Biochemist: A phenylalanine on one strand of the target sits among hydrophobic side chains from two helices of our 82-residue minibinder. The target is a DUF4384 domain-containing protein from Pseudomonadota.

Its sequence is: MEKDDTRRAMSYNAAVEAGLEPRTYEFKNVPEGVWAARLDFKVWSNKSAAGHLRCYFTSHADNSRYLLSAFRPTQPGSRRYSPKDDGIDFSQPGLNGQSFLLEVGRTAKGIVSWIGAEFDEDA

The starting binder is: MKLPVEPGMPRTELIDRVFQFLYEQAREIVRTARSREEALERARAYFEELRGYDAGKYLTEETLDDMQAIFMFFVEEEIDAQ

Folding the sequences together gives this model.
């Protein structure tokens, strides 16, 4: 109760003006395996040569937030931003708020690897 | 200067347009700021200006607070990437 009221009443500016830590939007280390999440929003970034789509998810399991990036496939004629060449195109409209089953692994070097995604029919 | 929204816009399209716009503004603020402190100050001032526009009167304070938290996250993330 009190924590919820504080968050609702304490904007970023108000926290800074009061000398308190402002509410931030935090992301956690992406878990390996298959997990269900809601797509909250997405933004395109041109910081990589081919561009990439930054997809922001909230896990259904614990409400933690995760960032996964989808890159444009290099195959001719494809315009999909997906972890797979034949996967869901996350740049399409209408996906925000929908749930997905996300598959995540790690490379031999331990770097997060977004392997796949499917619509989550049970959500 | 104002949010890229129009009356009757579907919510999913509004989310896409608004957060893409905010992400781009955050990157521009950081690119032109001379320090972390200046970037944060300019970002806070920028969002306060957005709250004051007529479009801000159509969104709840809770929605605007959430948008600001995400906007400031974009700014912080961009600062850390410099």
């Amino acid at each position: 109760m009190e924590k919820d009221d504080t968050r609702r009443a304490m904007s970023y500016n108000a926290a800074v003006e009061a000398g308190l830590e402002p509410r931030t939007y935090e992301f956690k280390n992406v878990p390996e395996g298959v997990w269900a999440a809601r797509l909250d929003f997405k933004v395109w970034s041109n910081k990589s040569a081919a561009g990439h789509l930054r997809c922001y998810f909230t896990s259904h399991a614990d409400n933690s937030r995760y960032l996964l990036s989808a890159f444009r496939p290099t195959q001719p004629g494809s315009r999909r931003y997906s972890p797979k060449d034949d996967g869901i195109d996350f740049s399409q409209p209408g996906l925000n708020g929908q749930s997905f089953l996300l598959e995540v692994g790690r490379t031999a070097k331990g770097i997060v690897s977004w392997i796949g995604a499917e619509f989550d029919e049970d959500a | 200067m104002k949010l890229p929204v129009e009356p009757g816009m579907p919510r999913t399209e509004l989310i896409d347009r608004v957060f893409q716009f905010l992400y781009e503004q955050a990157r521009e603020i950081v690119r032109t700021a001379r320090s972390r402190e200046e970037a944060l100050e300019r970002a806070r001032a920028y969002f306060e200006e957005l709250r004051g526009y007529d479009a801000g009167k159509y969104l709840t304070e809770e929605t605007l607070d959430d948008m600001q938290a995400i906007f400031m996250f974009f700014v912080e993330e961009e600062i850390d990437a410099q």

How is each change judged?

Structural biologist: Structures and outcomes alike come from computation, with nothing measured at the bench. Each step is compared with the template, the best design so far. Your phenylalanine is target F41, surrounded by binder I15 and F19 on helix 1 and I70 and F74 on helix 4.

Biochemist: Binder D16 hydrogen-bonds to target N96, and F19 rests on target F41. D16P+F19K: keep or toss, binding-wise?

Structural biologist: Toss; predicted binding worsens sharply, and the binder cannot be placed reliably. Proline probably disturbs helix 1, while lysine brings a charge to a hydrophobic contact. Either could be responsible.

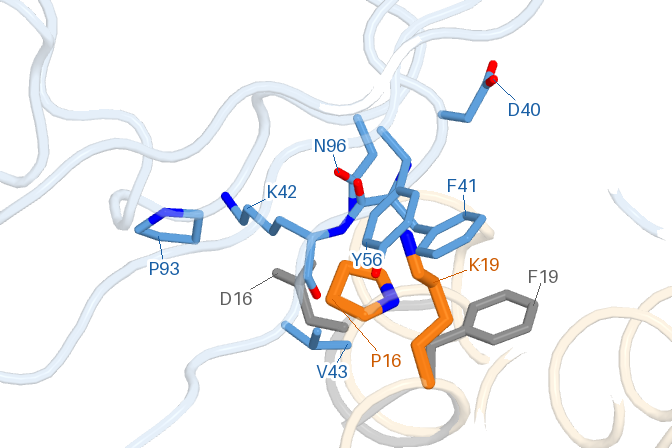
D16P+F19K is overlaid on the template's pose near target F41, K42 and N96, with old side chains gray, new ones orange and target residues blue. These views use one predicted model apiece and draw its polar contacts as dashes; the text follows the consensus of the predictions, so the two can differ.

Biochemist: Binder T12 lies against target G94, and E78, on helix 4, forms a salt bridge with target K47. Does T12Q+E78W give the target a stronger partner?

Structural biologist: No, a much weaker one is predicted, with no dependable bound structure. Tryptophan cannot keep the salt bridge, and glutamine may be too long to sit against the G94 loop, but their effects aren't separated.

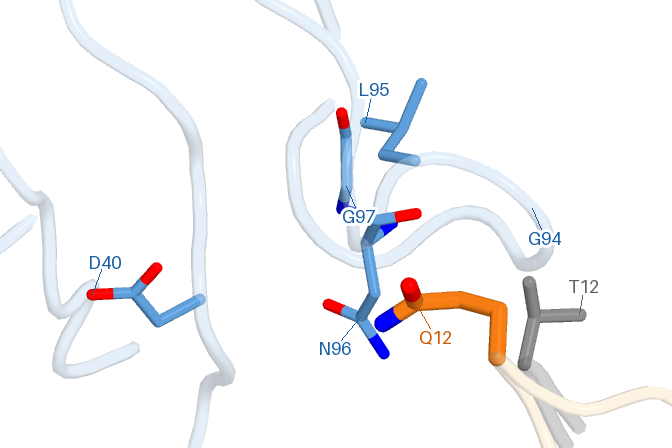
T12Q is overlaid on the template's pose beside target G94, L95 and N96.

Biochemist: Binder R51, on helix 2, has no lasting contact with the target. Does the R51H variant hold on more tightly?

Structural biologist: Seemingly not; its modelled grip stays similar, so the template stands. Histidine finds no steady partner either. The hydrogen bond from binder E48 to target N13 disappears, which suggests that bond contributes little.

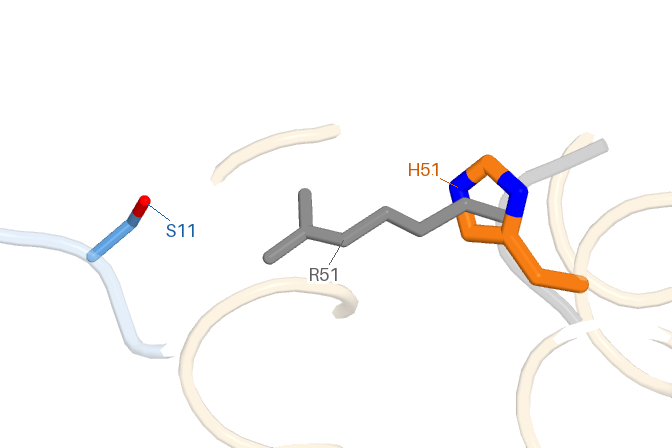
R51H is shown with target S11.

Biochemist: Next, that same R51 changes along with binder A69, which only grazes target R23 and Y25 from helix 4. Before I put R51M+A69V on the order sheet, does it hurt binding?

Structural biologist: Yes, predicted binding suffers badly, and no convincing complex emerges. Since position 51 tolerates histidine, I suspect the valine, whose branched side chain suits helices less well and may crowd the target's loop. Methionine isn't tested alone, though.

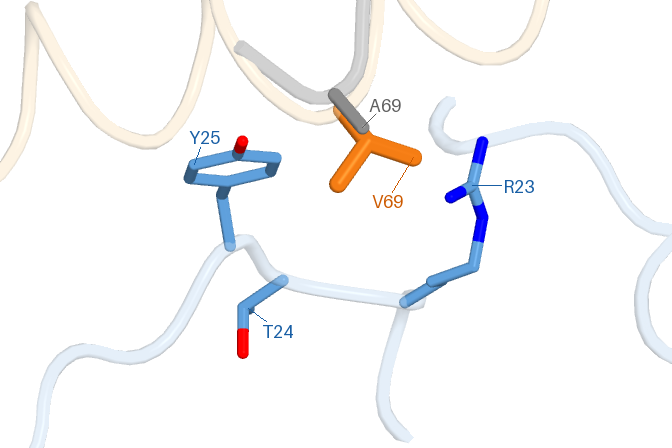
A69V is superimposed on the template's pose by target R23, T24 and Y25.

Biochemist: Binder Y23, on helix 1, contacts target V43 and S45 and hydrogen-bonds to that serine. Binder E48 has its bond to target N13. Does Y23F+E48A make the association less stable?

Structural biologist: Yes, the computed association becomes less stable. F23 still meets target V43 and S45 and reaches R54, but lacks the hydrogen bond, while A48 makes no consistent contact. Binder R44 leaves target Y12 and binder Q68 loses its bond to N13, although binder F73 picks up target T24. The missing hydroxyl or the loosening around Y12 and N13 could account for the decline.

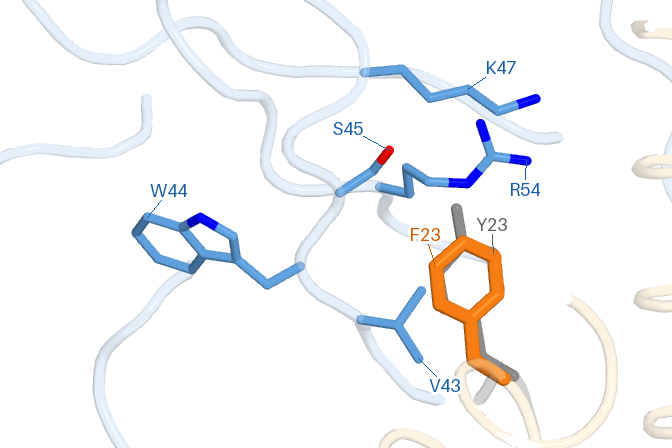
Y23F is shown with target V43, S45 and R54.

Biochemist: Binder F74 sits against target F41 and Y56, and D16 bonds to target N96. Does D16Q+F74W compromise binding relative to the template?

Structural biologist: Yes, severely in the prediction, which leaves the binder's placement uncertain. Glutamine removes a charge and lengthens the side chain, while tryptophan may be too large for the space by those target rings. I can't apportion the loss.

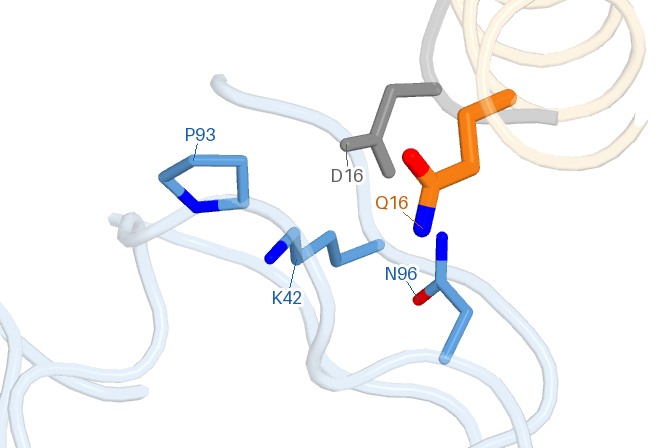
D16Q is overlaid on the template's pose near target K42, P93 and N96.

Biochemist: Back to binder F19, against target F41. F19Y alone: keep or toss?

Structural biologist: Keep; predicted binding improves, and this becomes the template. Y19 still lies on F41. Elsewhere, binder F73 trades target F27 for T24, and binder Q68 loses its bond to target N13. Tyrosine preserves the aromatic contact, but its hydroxyl has no evident partner on the target, so the contacts don't explain the gain.

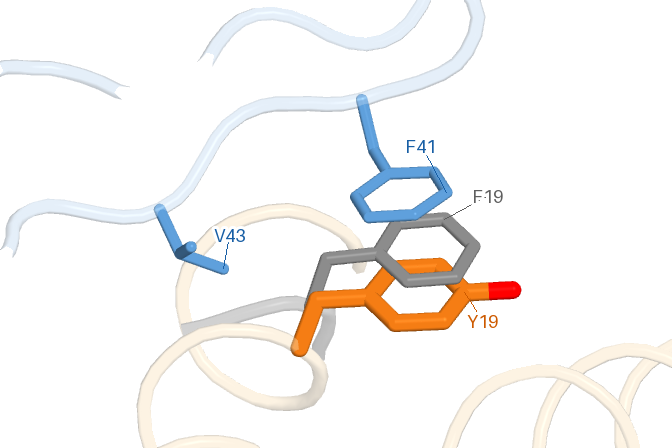
F19Y is shown with target F41 and V43.

Biochemist: Binder Y19 now covers target F41, and Q68, on helix 4, leans on target Y12. Would Y19K+Q68E make a stronger partner than the template?

Structural biologist: No, it's expected to be far weaker, and its docking is unresolved. Both changes put charges against aromatic surfaces. Lysine at 19 again accompanies a large loss, consistent with F41 preferring a ring as its neighbor, though each time another change comes with it.

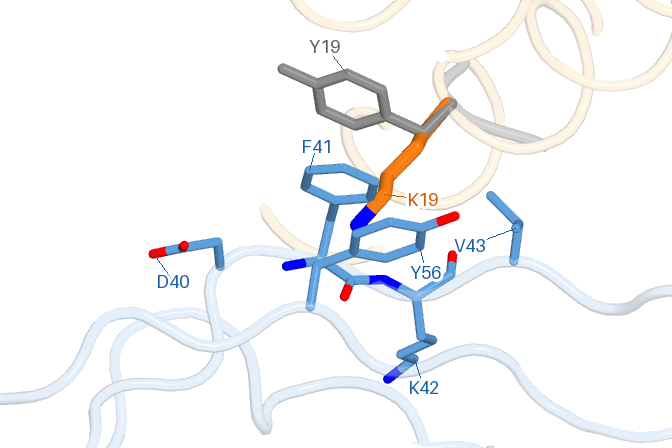
Y19K is superimposed on the template's pose near target F41, V43 and Y56.

Biochemist: Binder E77, on helix 4, forms a salt bridge with target R54. Suppose it shortens while the ring on F41 reverts. Does Y19F+E77D hold the target more tightly?

Structural biologist: Seemingly not; its predicted grip loosens. F19 keeps the F41 contact and D77 keeps the bridge. Binder T12 even gains a backbone hydrogen bond to target N96, and binder R27 no longer sits close to the like charge of target K47. None of that explains a loss, but undoing the favorable F19Y could, so D77 isn't necessarily harmful.

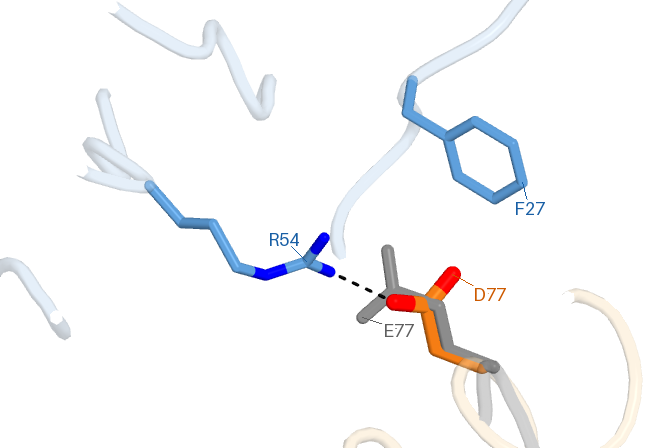
E77D is shown near target F27 and R54, with the old binder overlaid on the new pose.

Biochemist: In this template, binder D16 lies against target K42, forms a salt bridge with it and bonds to N96. Binder D66, on helix 4, just brushes target R23. Before I order D16N+D66E, does it hurt?

Structural biologist: Yes, computed binding suffers greatly, with no trustworthy arrangement to inspect. Asparagine has nearly aspartate's shape but no charge, so losing the K42 bridge is a plausible cause. The longer glutamate at 66 may also contribute.

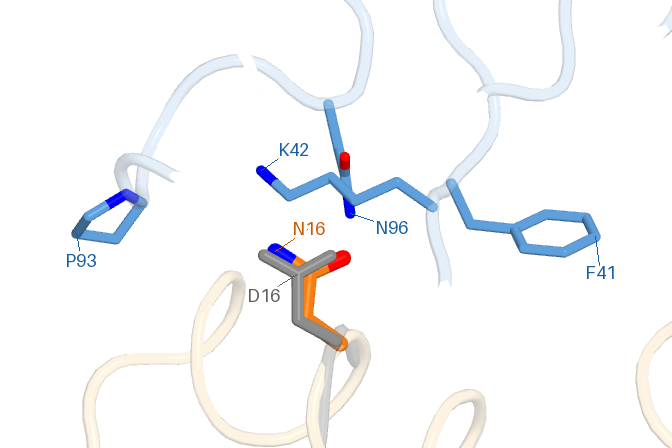
D16N is overlaid on the template's pose beside target F41, K42 and N96.

Biochemist: Binder E62, also on helix 4, has no regular target contact, whereas F74 touches target F41 and Y56. Does E62L+F74Y destabilize the association?

Structural biologist: Yes, it's predicted to be much less stable, and the binder finds no clear position. A hydroxyl at 74 may be buried without a partner. Both larger rings tried there accompany large losses, hinting at a tight space, but neither is tested alone.

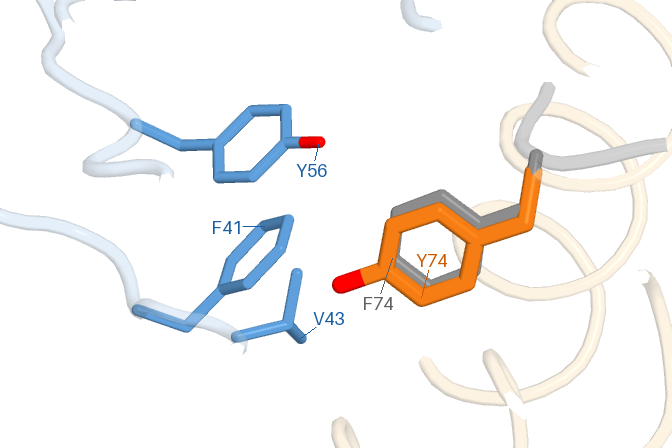
F74Y is superimposed on the template's pose by target F41, V43 and Y56.

Biochemist: Binder I70 nestles against target R23 and F41, and E77 pairs with target R54. Does I70S+E77F compromise binding?

Structural biologist: Yes, modelled binding is heavily compromised, and the geometry is too uncertain to read. Serine gives up hydrophobic surface beside F41, and phenylalanine cannot form a salt bridge. Both losses may matter.

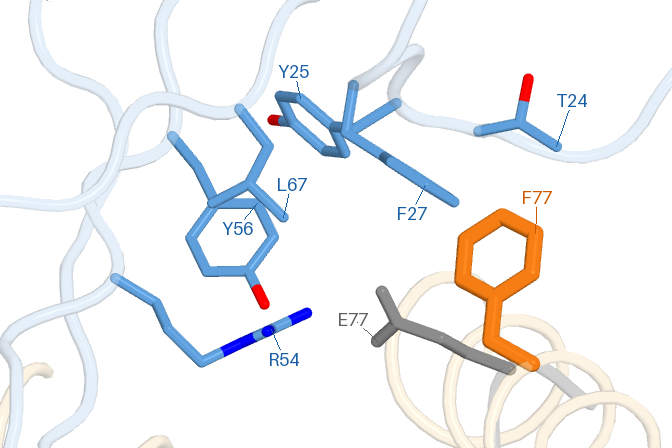
E77F is overlaid on the template's pose among target Y25, F27, R54 and Y56.

Biochemist: Binder T12 still touches target G94 from helix 1, and Q68 rests on target Y12. T12D+Q68H: keep or toss?

Structural biologist: Keep; binding is predicted to improve, and both changes join F19Y in the template. D12 lies against target G94 and N96 and hydrogen-bonds to the backbone of G94, L95 and N96. It bonds further to N96 through its own side chain and backbone. H68 only skims target Y12 and N13. A short carboxylate suits exposed loop amides, making D12 the likelier contributor, though the pairing leaves that unproven.

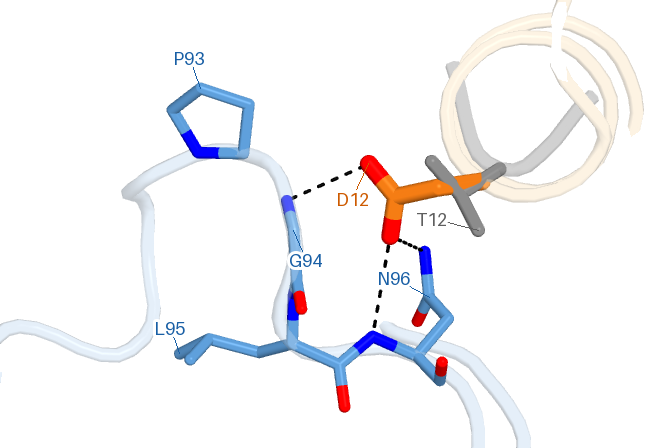
T12D is shown with target P93, G94, L95 and N96.

Biochemist: On helix 1, binder I15 contacts target F41 and N96, while R27 hydrogen-bonds to target N46 and lies along K47. Does I15K+R27E give the target a stronger partner?

Structural biologist: No, a weaker one by prediction. K15 stays against N96 and bonds to the backbone of target D40, but leaves F41. E27 loses the N46 bond and scarcely reaches target S45 and K47. Apparently neither the new bond nor an opposite charge near K47 repays the lost contacts.

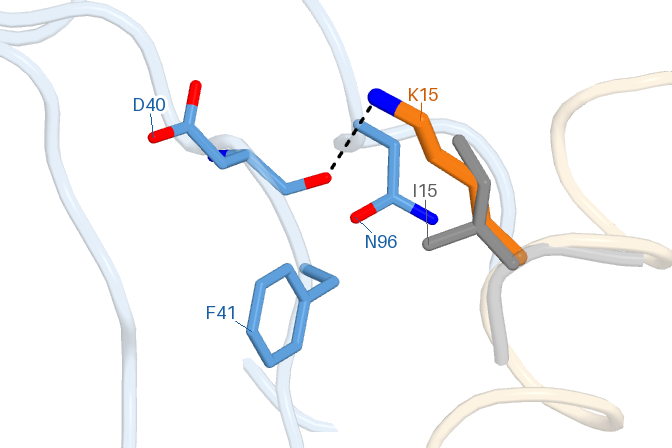
I15K is shown with target D40, F41 and N96.

Biochemist: Binder D16 retains its salt bridge to target K42 and its bond to N96. Does D16N by itself hold on more tightly?

Structural biologist: Seemingly not; its computed grip loosens drastically, leaving no credible binding mode. Here the change is isolated. With size almost unaltered, the negative charge facing K42 is probably what matters. That also fits the losses in the variants carrying proline or glutamine there.

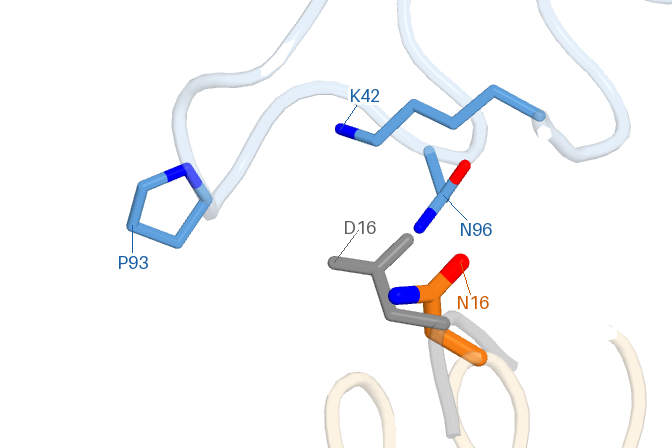
D16N is superimposed on the template's pose near target K42, P93 and N96.

Biochemist: Binder I70 now sits on target Y25 and F41, and F73 on target T24 and Y25. Before I70V+F73Q goes on the order sheet, does it hurt binding?

Structural biologist: No, it's actually predicted to help, and both changes enter the template. V70 keeps Y25 and F41, while Q73 stays on T24 and hydrogen-bonds to the backbone of Y25. Binder D16 settles against target K42 and bonds to its backbone, although D12 gives up its packing on G94 and some bonding to N96. Glutamine may satisfy a backbone group that phenylalanine cannot, while valine preserves the hydrophobic contact, but neither can be credited alone.

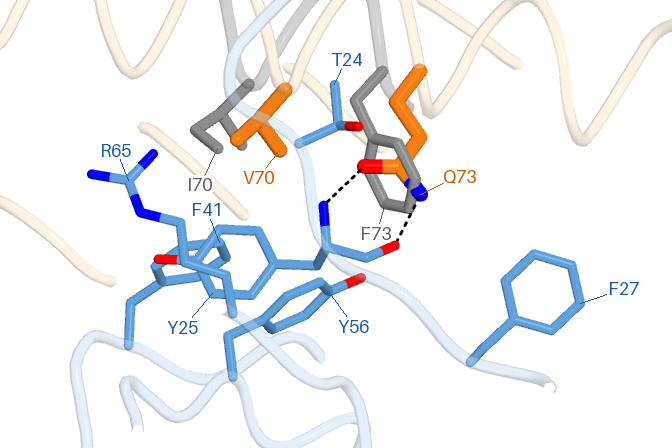
I70V+F73Q is shown with target T24, Y25, F27 and F41.

Biochemist: Which design comes out best overall?

Structural biologist: The one carrying T12D+F19Y+Q68H+I70V+F73Q. Its predicted binding is far better than the starting binder's, and its interface is modelled with confidence.

Its sequence is: MKLPVEPGMPRDELIDRVYQFLYEQAREIVRTARSREEALERARAYFEELRGYDAGKYLTEETLDDMHAVFMQFVEEEIDAQ

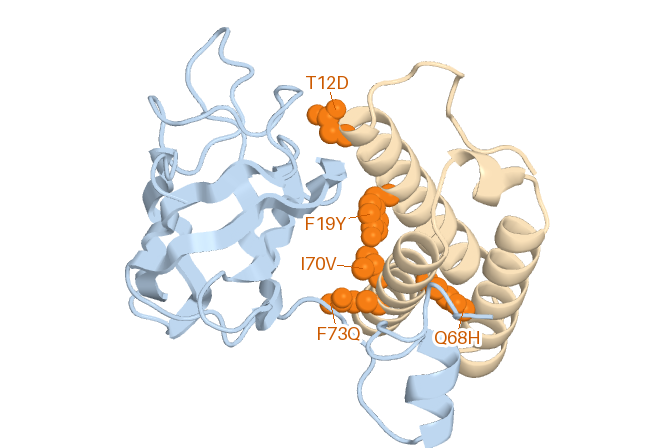
The whole final complex shows the target in pale blue and the binder in pale orange, with side chains that differ from the start as orange spheres.

Biochemist: So what does this target want from a binder?

Structural biologist: The predictions most clearly favor aspartate at binder position 16, facing target K42 and N96, and tyrosine over phenylalanine at 19, against target F41. Single changes support both. Paired changes suggest keeping the rest of F41's surroundings hydrophobic, with isoleucine at 15, valine or isoleucine at 70 and phenylalanine at 74, although 15 and 74 aren't among the final model's main contacts. They also favor polar side chains that reach the target's loop backbone: aspartate at 12 and glutamine at 73.

Around these, the favored design keeps binder Q20, Y23 and R27 along target V43 through K47, and binder H68, A69 and M72 against target Y12. Its acidic D65, D66, E77 and E78 meet the target's arginines and K47, though their individual worth is untested.

Above all, the predictions argue against neutralizing position 16. With less certainty, because the changes come in pairs, they disfavor lysine or serine beside target F41, proline in helix 1, extra bulk at 69 or 74, giving up the hydrogen bonds at 23 and 27, and aromatic rings in place of the acids at 77 and 78.